The starting design is a 78-residue helical minibinder that lies against an ADP-ribosyltransferase mainly through its third helix, flanked by helix 2 on one side and by a loop and helix 4 on the other.

Target sequence: MAVRFFHGGVPGLRPGDLIRPGHERNHHDGCPWCEARARGEAHEGMDGPSQRTDRVYATPNRLYAKHYASLFGRGDLYRVEPVGEVDRSTEDTIETWCAPALRVIAAVDRAVLLTRSERRRLLREWGDADRAAGVTAHG

Starting binder sequence: SEVKELIKEAIEISKSFAIKELLEELYETPLYNDDDRSYLIMFVKYIIRTIKRMPYITESDEEVVKLLRKVLSILRSM

Structure prediction before any mutation:
């Protein structure tokens, strides 16, 4: 059985569509990190976004993917197939993989929000994953 | 409490509906004992990680993270 990967993201994608890194589309005008990066500088405020700018993220953990779908204000949850070379995310203690792109296989849920009970379960899973990985607090 | 006041300020500053809902749930979460405190620490870290995982960060998101780091500092010192 092949491992099934999920991605939570923008609503409205269809089977066959490609999900690409957001910064490549240059739709982030006004983002302080995007602007500093374009100048070859570090942003001096908060640490930048943790994700890699040349990758998109997929996880076999459906609940974790659903969490990210909910951040798009009722985004969609997709089953996806990684396209290109994949490697394990170092930013996520919950099992997550990075790829240059993801191909949408199916929309498995649309317009999702995470319920409070789902959030409590995810927080438990996240804490457990941190302990298993030996991760100390990240402030 | 100071923790509740910081969370309330973060709610008022946030421009994201999804983040506001997380912060409101955080505000409603009890803080009576060490188990509650441990859960709140995880929840604050969860919200910070969520904001940082977004493909871009607005000025209001930066202010929310700053407030949440103060909350985290207080929770860890109790």
């Amino acid at each position: 059985m092949a491992v099934r990967f999920f991605h939570g993201g923008v609503p409205g994608l269809r089977p066959g569509d490609l999900i690409r890194p957001g910064h490549e589309r240059n739709h982030h005008d006004g983002c302080p990190w995007c602007e500093a990066r374009a100048r070859g500088e570090a942003h001096e405020g908060m640490d930048g976004p943790s994700q890699r700018t040349d990758r998109v993220y997929a996880t076999p953990n459906r609940l974790y993917a659903k969490h990210y779908a909910s951040l798009f204000g009722r985004g969609d949850l997709y089953r996806v197939e990684p396209v290109g070379e994949v490697d394990r995310s170092t930013e996520d203690t919950i099992e997550t993989w990075c790829a240059p792109a993801l191909r949408v296989i199916a929309a498995v849920d649309r317009a999702v929000l995470l319920t409070r009970s789902e959030r409590r379960r995810l927080l438990r899973e996240w804490g457990d994953a941190d302990r298993a990985a030996g991760v100390t607090a990240h402030g | 409490s100071e923790v509740k006041e910081l969370i309330k300020e973060a709610i008022e500053i946030s421009k994201s509906f999804a983040i506001k809902e997380l912060l409101e749930e955080l505000y409603e979460t009890p803080l009576y004992n060490d188990d509650d405190r441990s859960y709140l620490i995880m929840f604050v870290k969860y919200i910070i990680r969520t904001i940082k995982r977004m493909p871009y960060i607005t000025e209001s998101d930066e202010e929310v993270v700053k407030l949440l780091r103060k909350v985290l500092s207080i929770l860890r010192s109790m």

All structures and binding changes come from a computer model's assessment of each variant's interface, not from measurement.

On binder helix 3, Y46 sits among target H67, R119, L122, L123 and W126, while R53 reaches target Y57, Y68 and D92. Helix 2 presents glutamates to target R116 and R119, and the loop and helix 4 cover target W33, M46 and P49. Each step mutates the current lead, initially the starting design, and its mutations are kept only if predicted binding improves.

The first step, L22D/M54S, changes a helix 2 leucine resting on target R119 and a loop methionine grazing target P49 and Q51. Predicted affinity decreases. The variant cannot be placed reliably on the target, so its contacts offer no explanation, although losing two hydrophobic side chains may weaken packing.

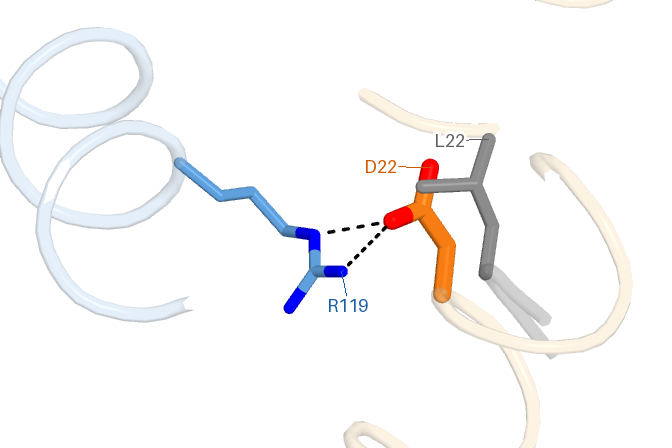
L22D is shown beside target R119, with the old side chain gray, the new one orange and the target blue. These views use one predicted model apiece and draw its polar contacts as dashes; the text counts only contacts that most of the models share.

E28S/R49A replaces two salt-bridging residues: binder E28 pairs with target R116, and binder R49 with target D130 while leaning on W126. The pair is predicted to be neutral. The serine hydrogen-bonds to R116 and the alanine only brushes W126, suggesting that neither salt bridge is essential.

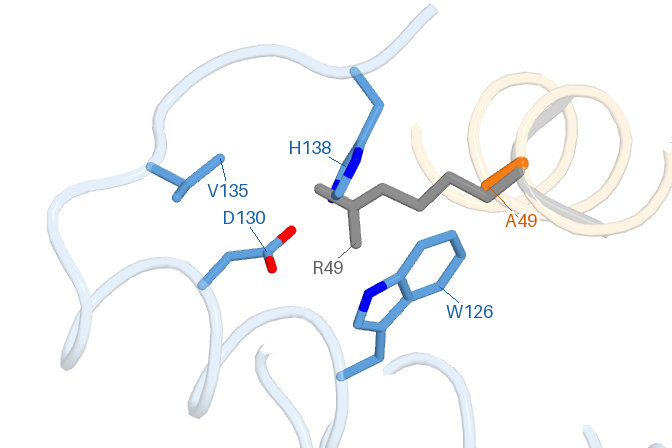
R49A is shown with target W126, D130, V135 and H138.

R53K alters the arginine that lies against target Y57, hydrogen-bonds to Y68 and pairs with D92. Predicted binding is essentially unchanged. Lysine keeps the D92 salt bridge and contact with Y68, and adds a backbone hydrogen bond with target Q51. Another long, positive side chain apparently serves here.

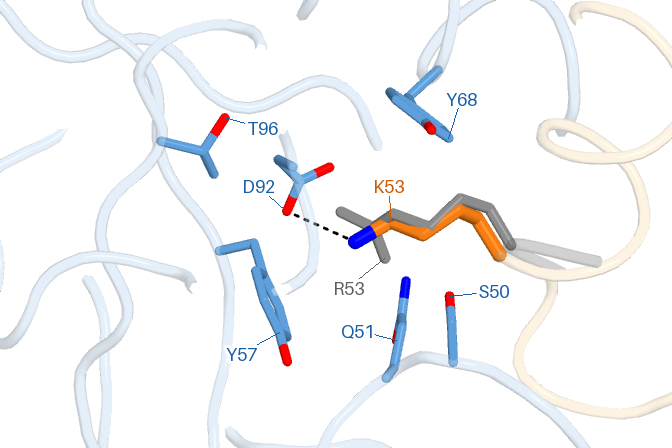
R53K is shown among target Q51, Y57, Y68 and D92.

In E25D/M54Y/I57S, the original glutamate contacts target R116 and R119, the methionine is marginal to the interface, and the isoleucine covers target W33, M46 and P49. There is no clear predicted gain or loss. The binder shifts: D25 pairs with both arginines and Y54 meets target Y68 and L71, while S57 has no stable partner and binder Y46 leaves target H67. New and lost contacts may cancel.

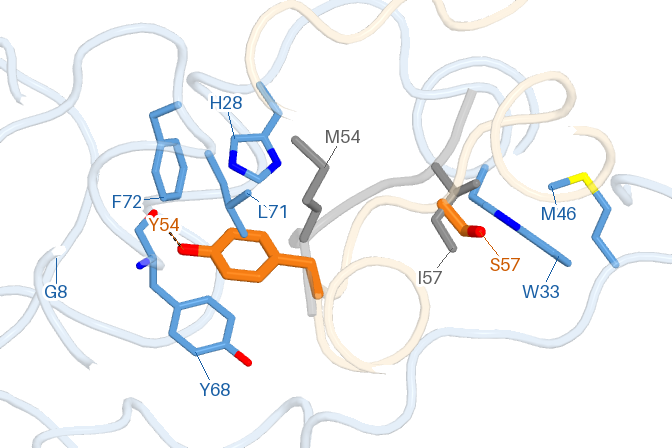
I57S and M54Y are shown with target W33, M46, Y68 and L71.

Y46E/R49K/E62A changes the tyrosine in the target's L122, L123 and W126 patch, the arginine paired with target D130, and a helix 4 glutamate hydrogen-bonded to target H43. The combination is predicted to be deleterious. Binder E46 forms a salt bridge with target R119 but misses L122, and the D130 and H43 bonds disappear. A charge on this largely nonpolar patch is a plausible cost, though it is not tested alone.

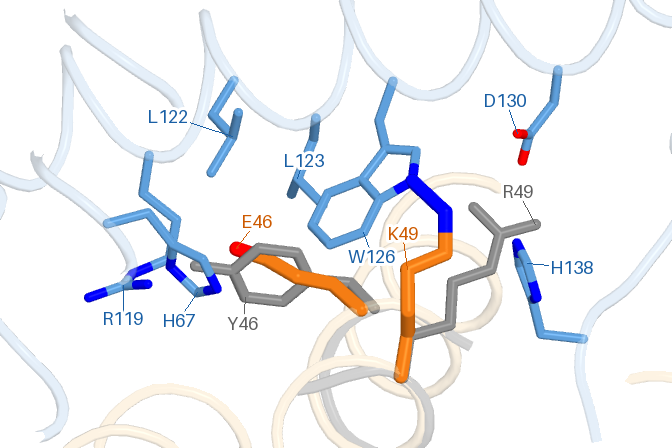
Y46E and R49K are shown with target H67, R119, L123, W126 and D130.

The next step is E21R/I57L/E62M. Binder E21 has no consistent partner, while I57 and E62 both lie on target W33 and M46, also reaching P49 and H43, respectively. Predicted affinity increases, and this variant becomes the current lead. Binder R21 skims target L113, L57 retains only P49, and M62 rests on W33 and M46. Farther along helix 4, K66 pairs with target E44 and R69 meets M46. Methionine probably suits this nonpolar surface better than glutamate, but the three mutations share the credit.

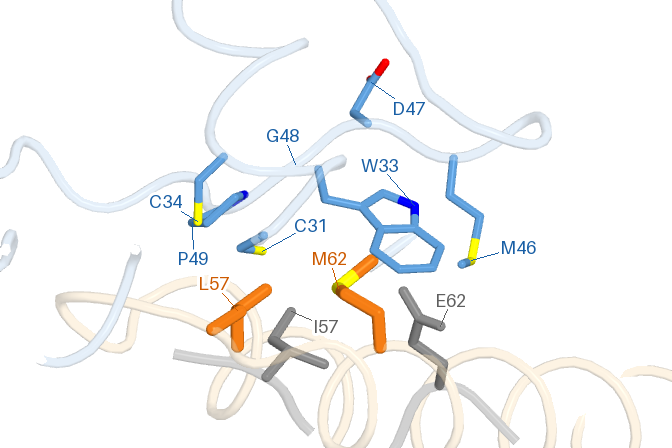
I57L and E62M are shown against target W33, M46 and P49.

Y46F removes the hydroxyl from a ring that, in the current lead, touches target L123 and W126 without its original hydrogen bonds. The result is a predicted gain, and the mutation is kept. Phenylalanine contacts target H67 and L122 as well as L123 and W126. The ring likely settles better without a polar group to satisfy.

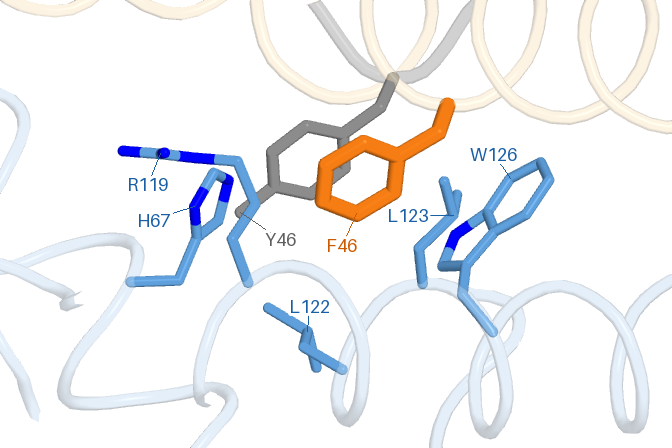
Y46F is shown among target H67, L122, L123 and W126.

K45R/R53F/K66W replaces residues that form salt bridges with target D130, D92 and E44, respectively. Predicted binding is reduced. Binder R45 preserves its bridge, but F53 loses target D92, Y57 and Y68, and W66 keeps only target M46. Removing two positive charges from acidic partners may be responsible, even though binder R49 takes over the pairing with D92.

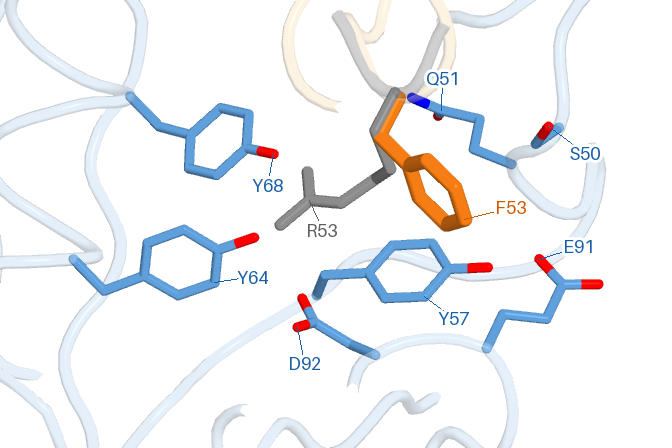
R53F is shown with target Q51, Y57, Y68, E91 and D92.

E25H/K52R changes a glutamate paired with target R119 and a lysine whose backbone hydrogen-bonds to target S50 and Q51. The pair is predicted to be beneficial and joins the current lead. Binder H25 lies against target R116 and R119, hydrogen-bonding to the latter. Binder R52 keeps the S50 bonds, rests against that residue and hydrogen-bonds to the backbone of target G48. Arginine's longer reach may help secure this loop, though either mutation could account for the improvement.

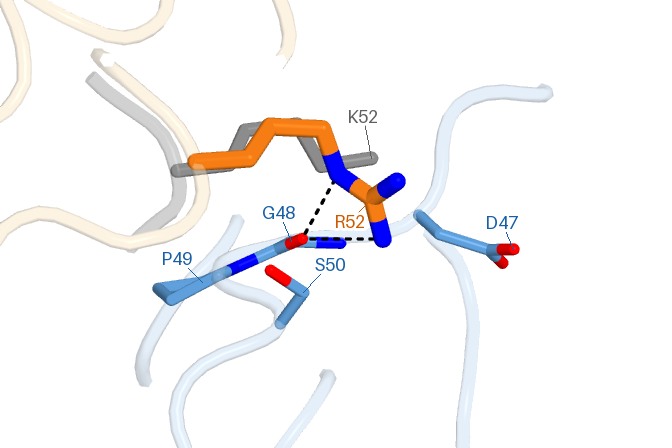
K52R is shown beside target D47, G48, P49 and S50.

R53G removes a side chain that now contacts target Q51, Y57, Y68, E91 and D92. Predicted affinity decreases sharply. Glycine offers only a backbone hydrogen bond to Q51, and helix 4 loses contacts with target C31 and W33. Arginine's packing and charge both probably matter, and glycine may also destabilize the end of helix 3.

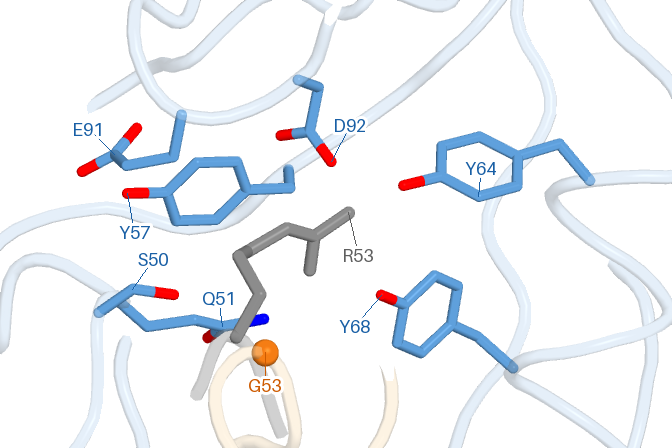
R53G is shown among target Q51, Y57, Y68, E91 and D92.

F46V puts a small, branched side chain in place of the ring touching target H67, L122, L123 and W126. A predicted loss follows. Valine reaches only L123 and W126, which suggests that this position needs size as well as hydrophobicity.

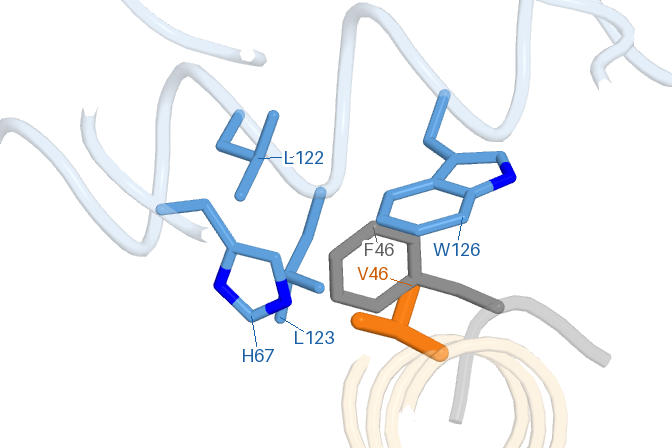
F46V is shown with target H67, L122, L123 and W126.

A18G/M42Q/P55G alters an alanine on target L71, a methionine across target L123, W126 and G127, and a proline on target F72. Together the mutations reduce predicted binding. Binder G18 scarcely reaches L71, Q42 hydrogen-bonds to the L123 backbone but leaves G127, and G55 exchanges F72 for a backbone bond with target Q51. Thinner nonpolar packing and the flexibility of two glycines could both contribute.

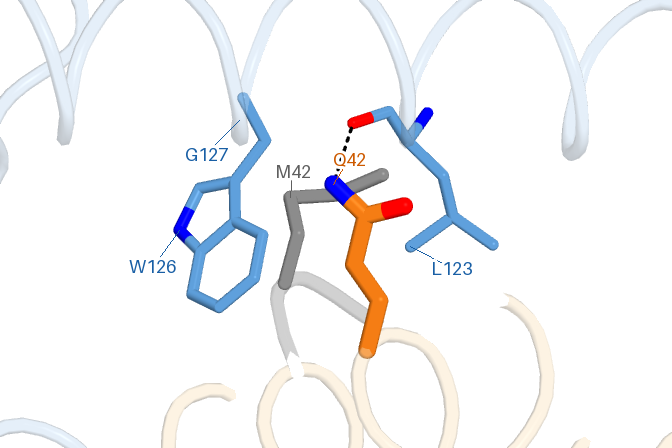
M42Q is shown beside target L123, W126 and G127.

Y39V/R53G changes a tyrosine at the fringe of target L123 along with the arginine held by target Y57, Y68 and D92. The predicted loss is large. Binder V39 makes no lasting contact, and G53 bonds only through its backbone, to target S50 and Q51. Binder R49 pairs with D92 but evidently cannot compensate. Given its effect alone, R53G is probably the main cause.

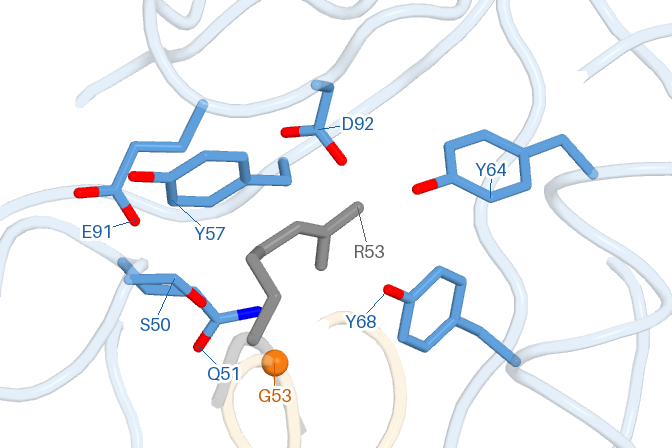
R53G is shown with target S50, Q51, Y57, Y68 and D92.

V65A trims a helix 4 residue that touches target M46. Predicted affinity stays about the same, so valine is retained. Alanine still reaches M46, implying that the extra bulk adds little.

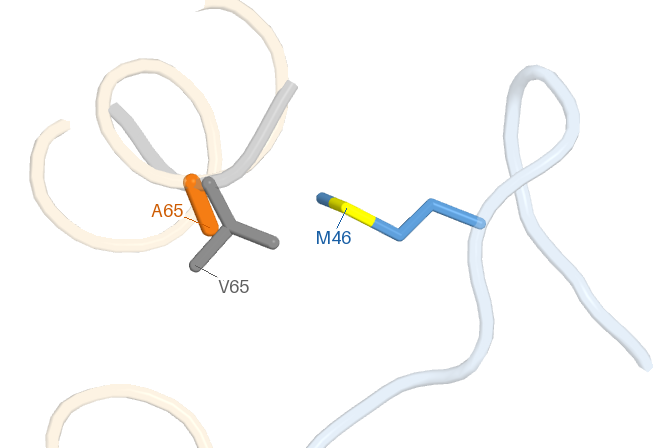
V65A is shown next to target M46.

H25E/R52N/L57F replaces the histidine on target R116 and R119, the arginine bonded to target G48 and S50, and the leucine on target P49. This set is predicted to be strongly deleterious. The binder moves, and although E25 pairs with R119 and F57 spans target W33, M46 and P49, N52 loses the hydrogen bonds to the target loop. Binder R53 also parts from target Q51 and E91. A loosened hold on the loop is a likely cause, but no single mutation can be blamed.

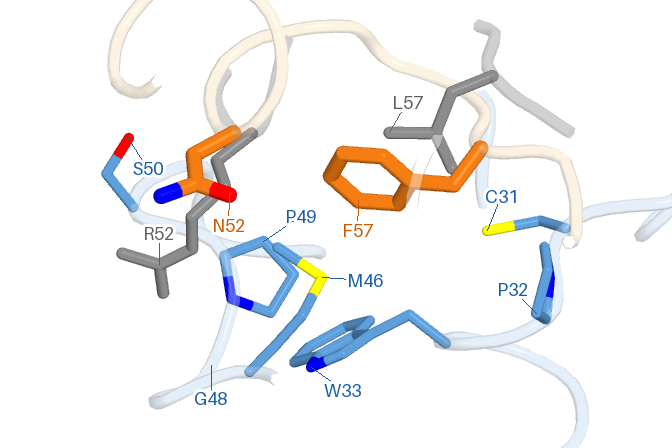
L57F and R52N are shown with target W33, M46, G48, P49 and S50.

F46Y/R49Q/R53T changes the ring in the target's nonpolar patch, an arginine contacting target T93 and W126, and the arginine paired with target D92. Predicted binding is greatly reduced. No reliable arrangement of the complex emerges, so new contacts cannot be assigned. The result is consistent with reversing Y46F while removing the long, positive side chain at position 53.

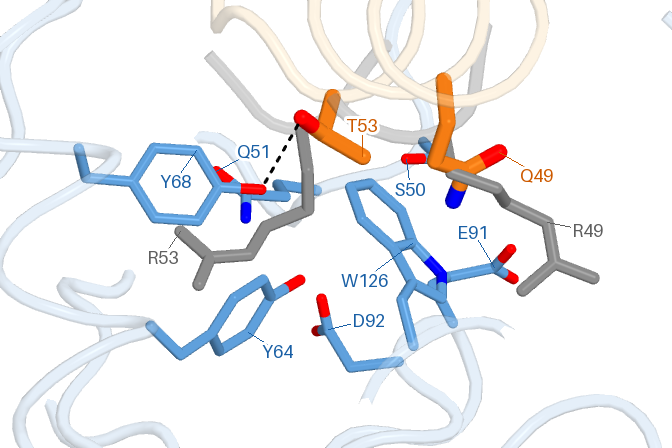
R53T and R49Q are shown with target Q51, Y68, E91, D92 and W126.

The best design is therefore the one reached with E25H/K52R, carrying E21R/E25H/Y46F/K52R/I57L/E62M in all. Its predicted binding is much improved over the start, and its interface is modelled with confidence.

Final binder sequence: SEVKELIKEAIEISKSFAIKRLLEHLYETPLYNDDDRSYLIMFVKFIIRTIRRMPYLTESDMEVVKLLRKVLSILRSM

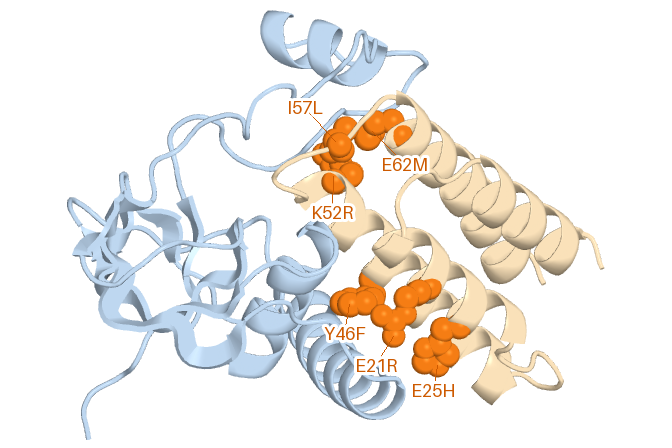
The final complex is shown with the target pale blue, the binder pale orange and side chains that differ from the start as orange spheres.

The predictions favor a binder anchored at two positions on helix 3. Position 46 does best with phenylalanine, a large nonpolar ring spanning target H67, L122, L123 and W126. Position 53 favors a long, positive side chain that reaches target Y68 and D92, either arginine or, as seen in the starting background, lysine.

Support for the surrounding positions comes from combined mutations and is less certain. Binder R52 on the target's G48–S50 loop is favored together with H25 against target R116 and R119. Binder M62 on target W33 is favored together with R21 and with L57 on target P49. Binder positions 28, 49 and 65 can accept smaller residues with little predicted change.

Above all, the predictions argue against removing the side chain at position 53. They also disfavor shrinking residue 46 or making it more polar and, more tentatively, shortening residue 52 or replacing the nonpolar contacts at positions 18, 22, 42 and 55 with glycine or polar residues.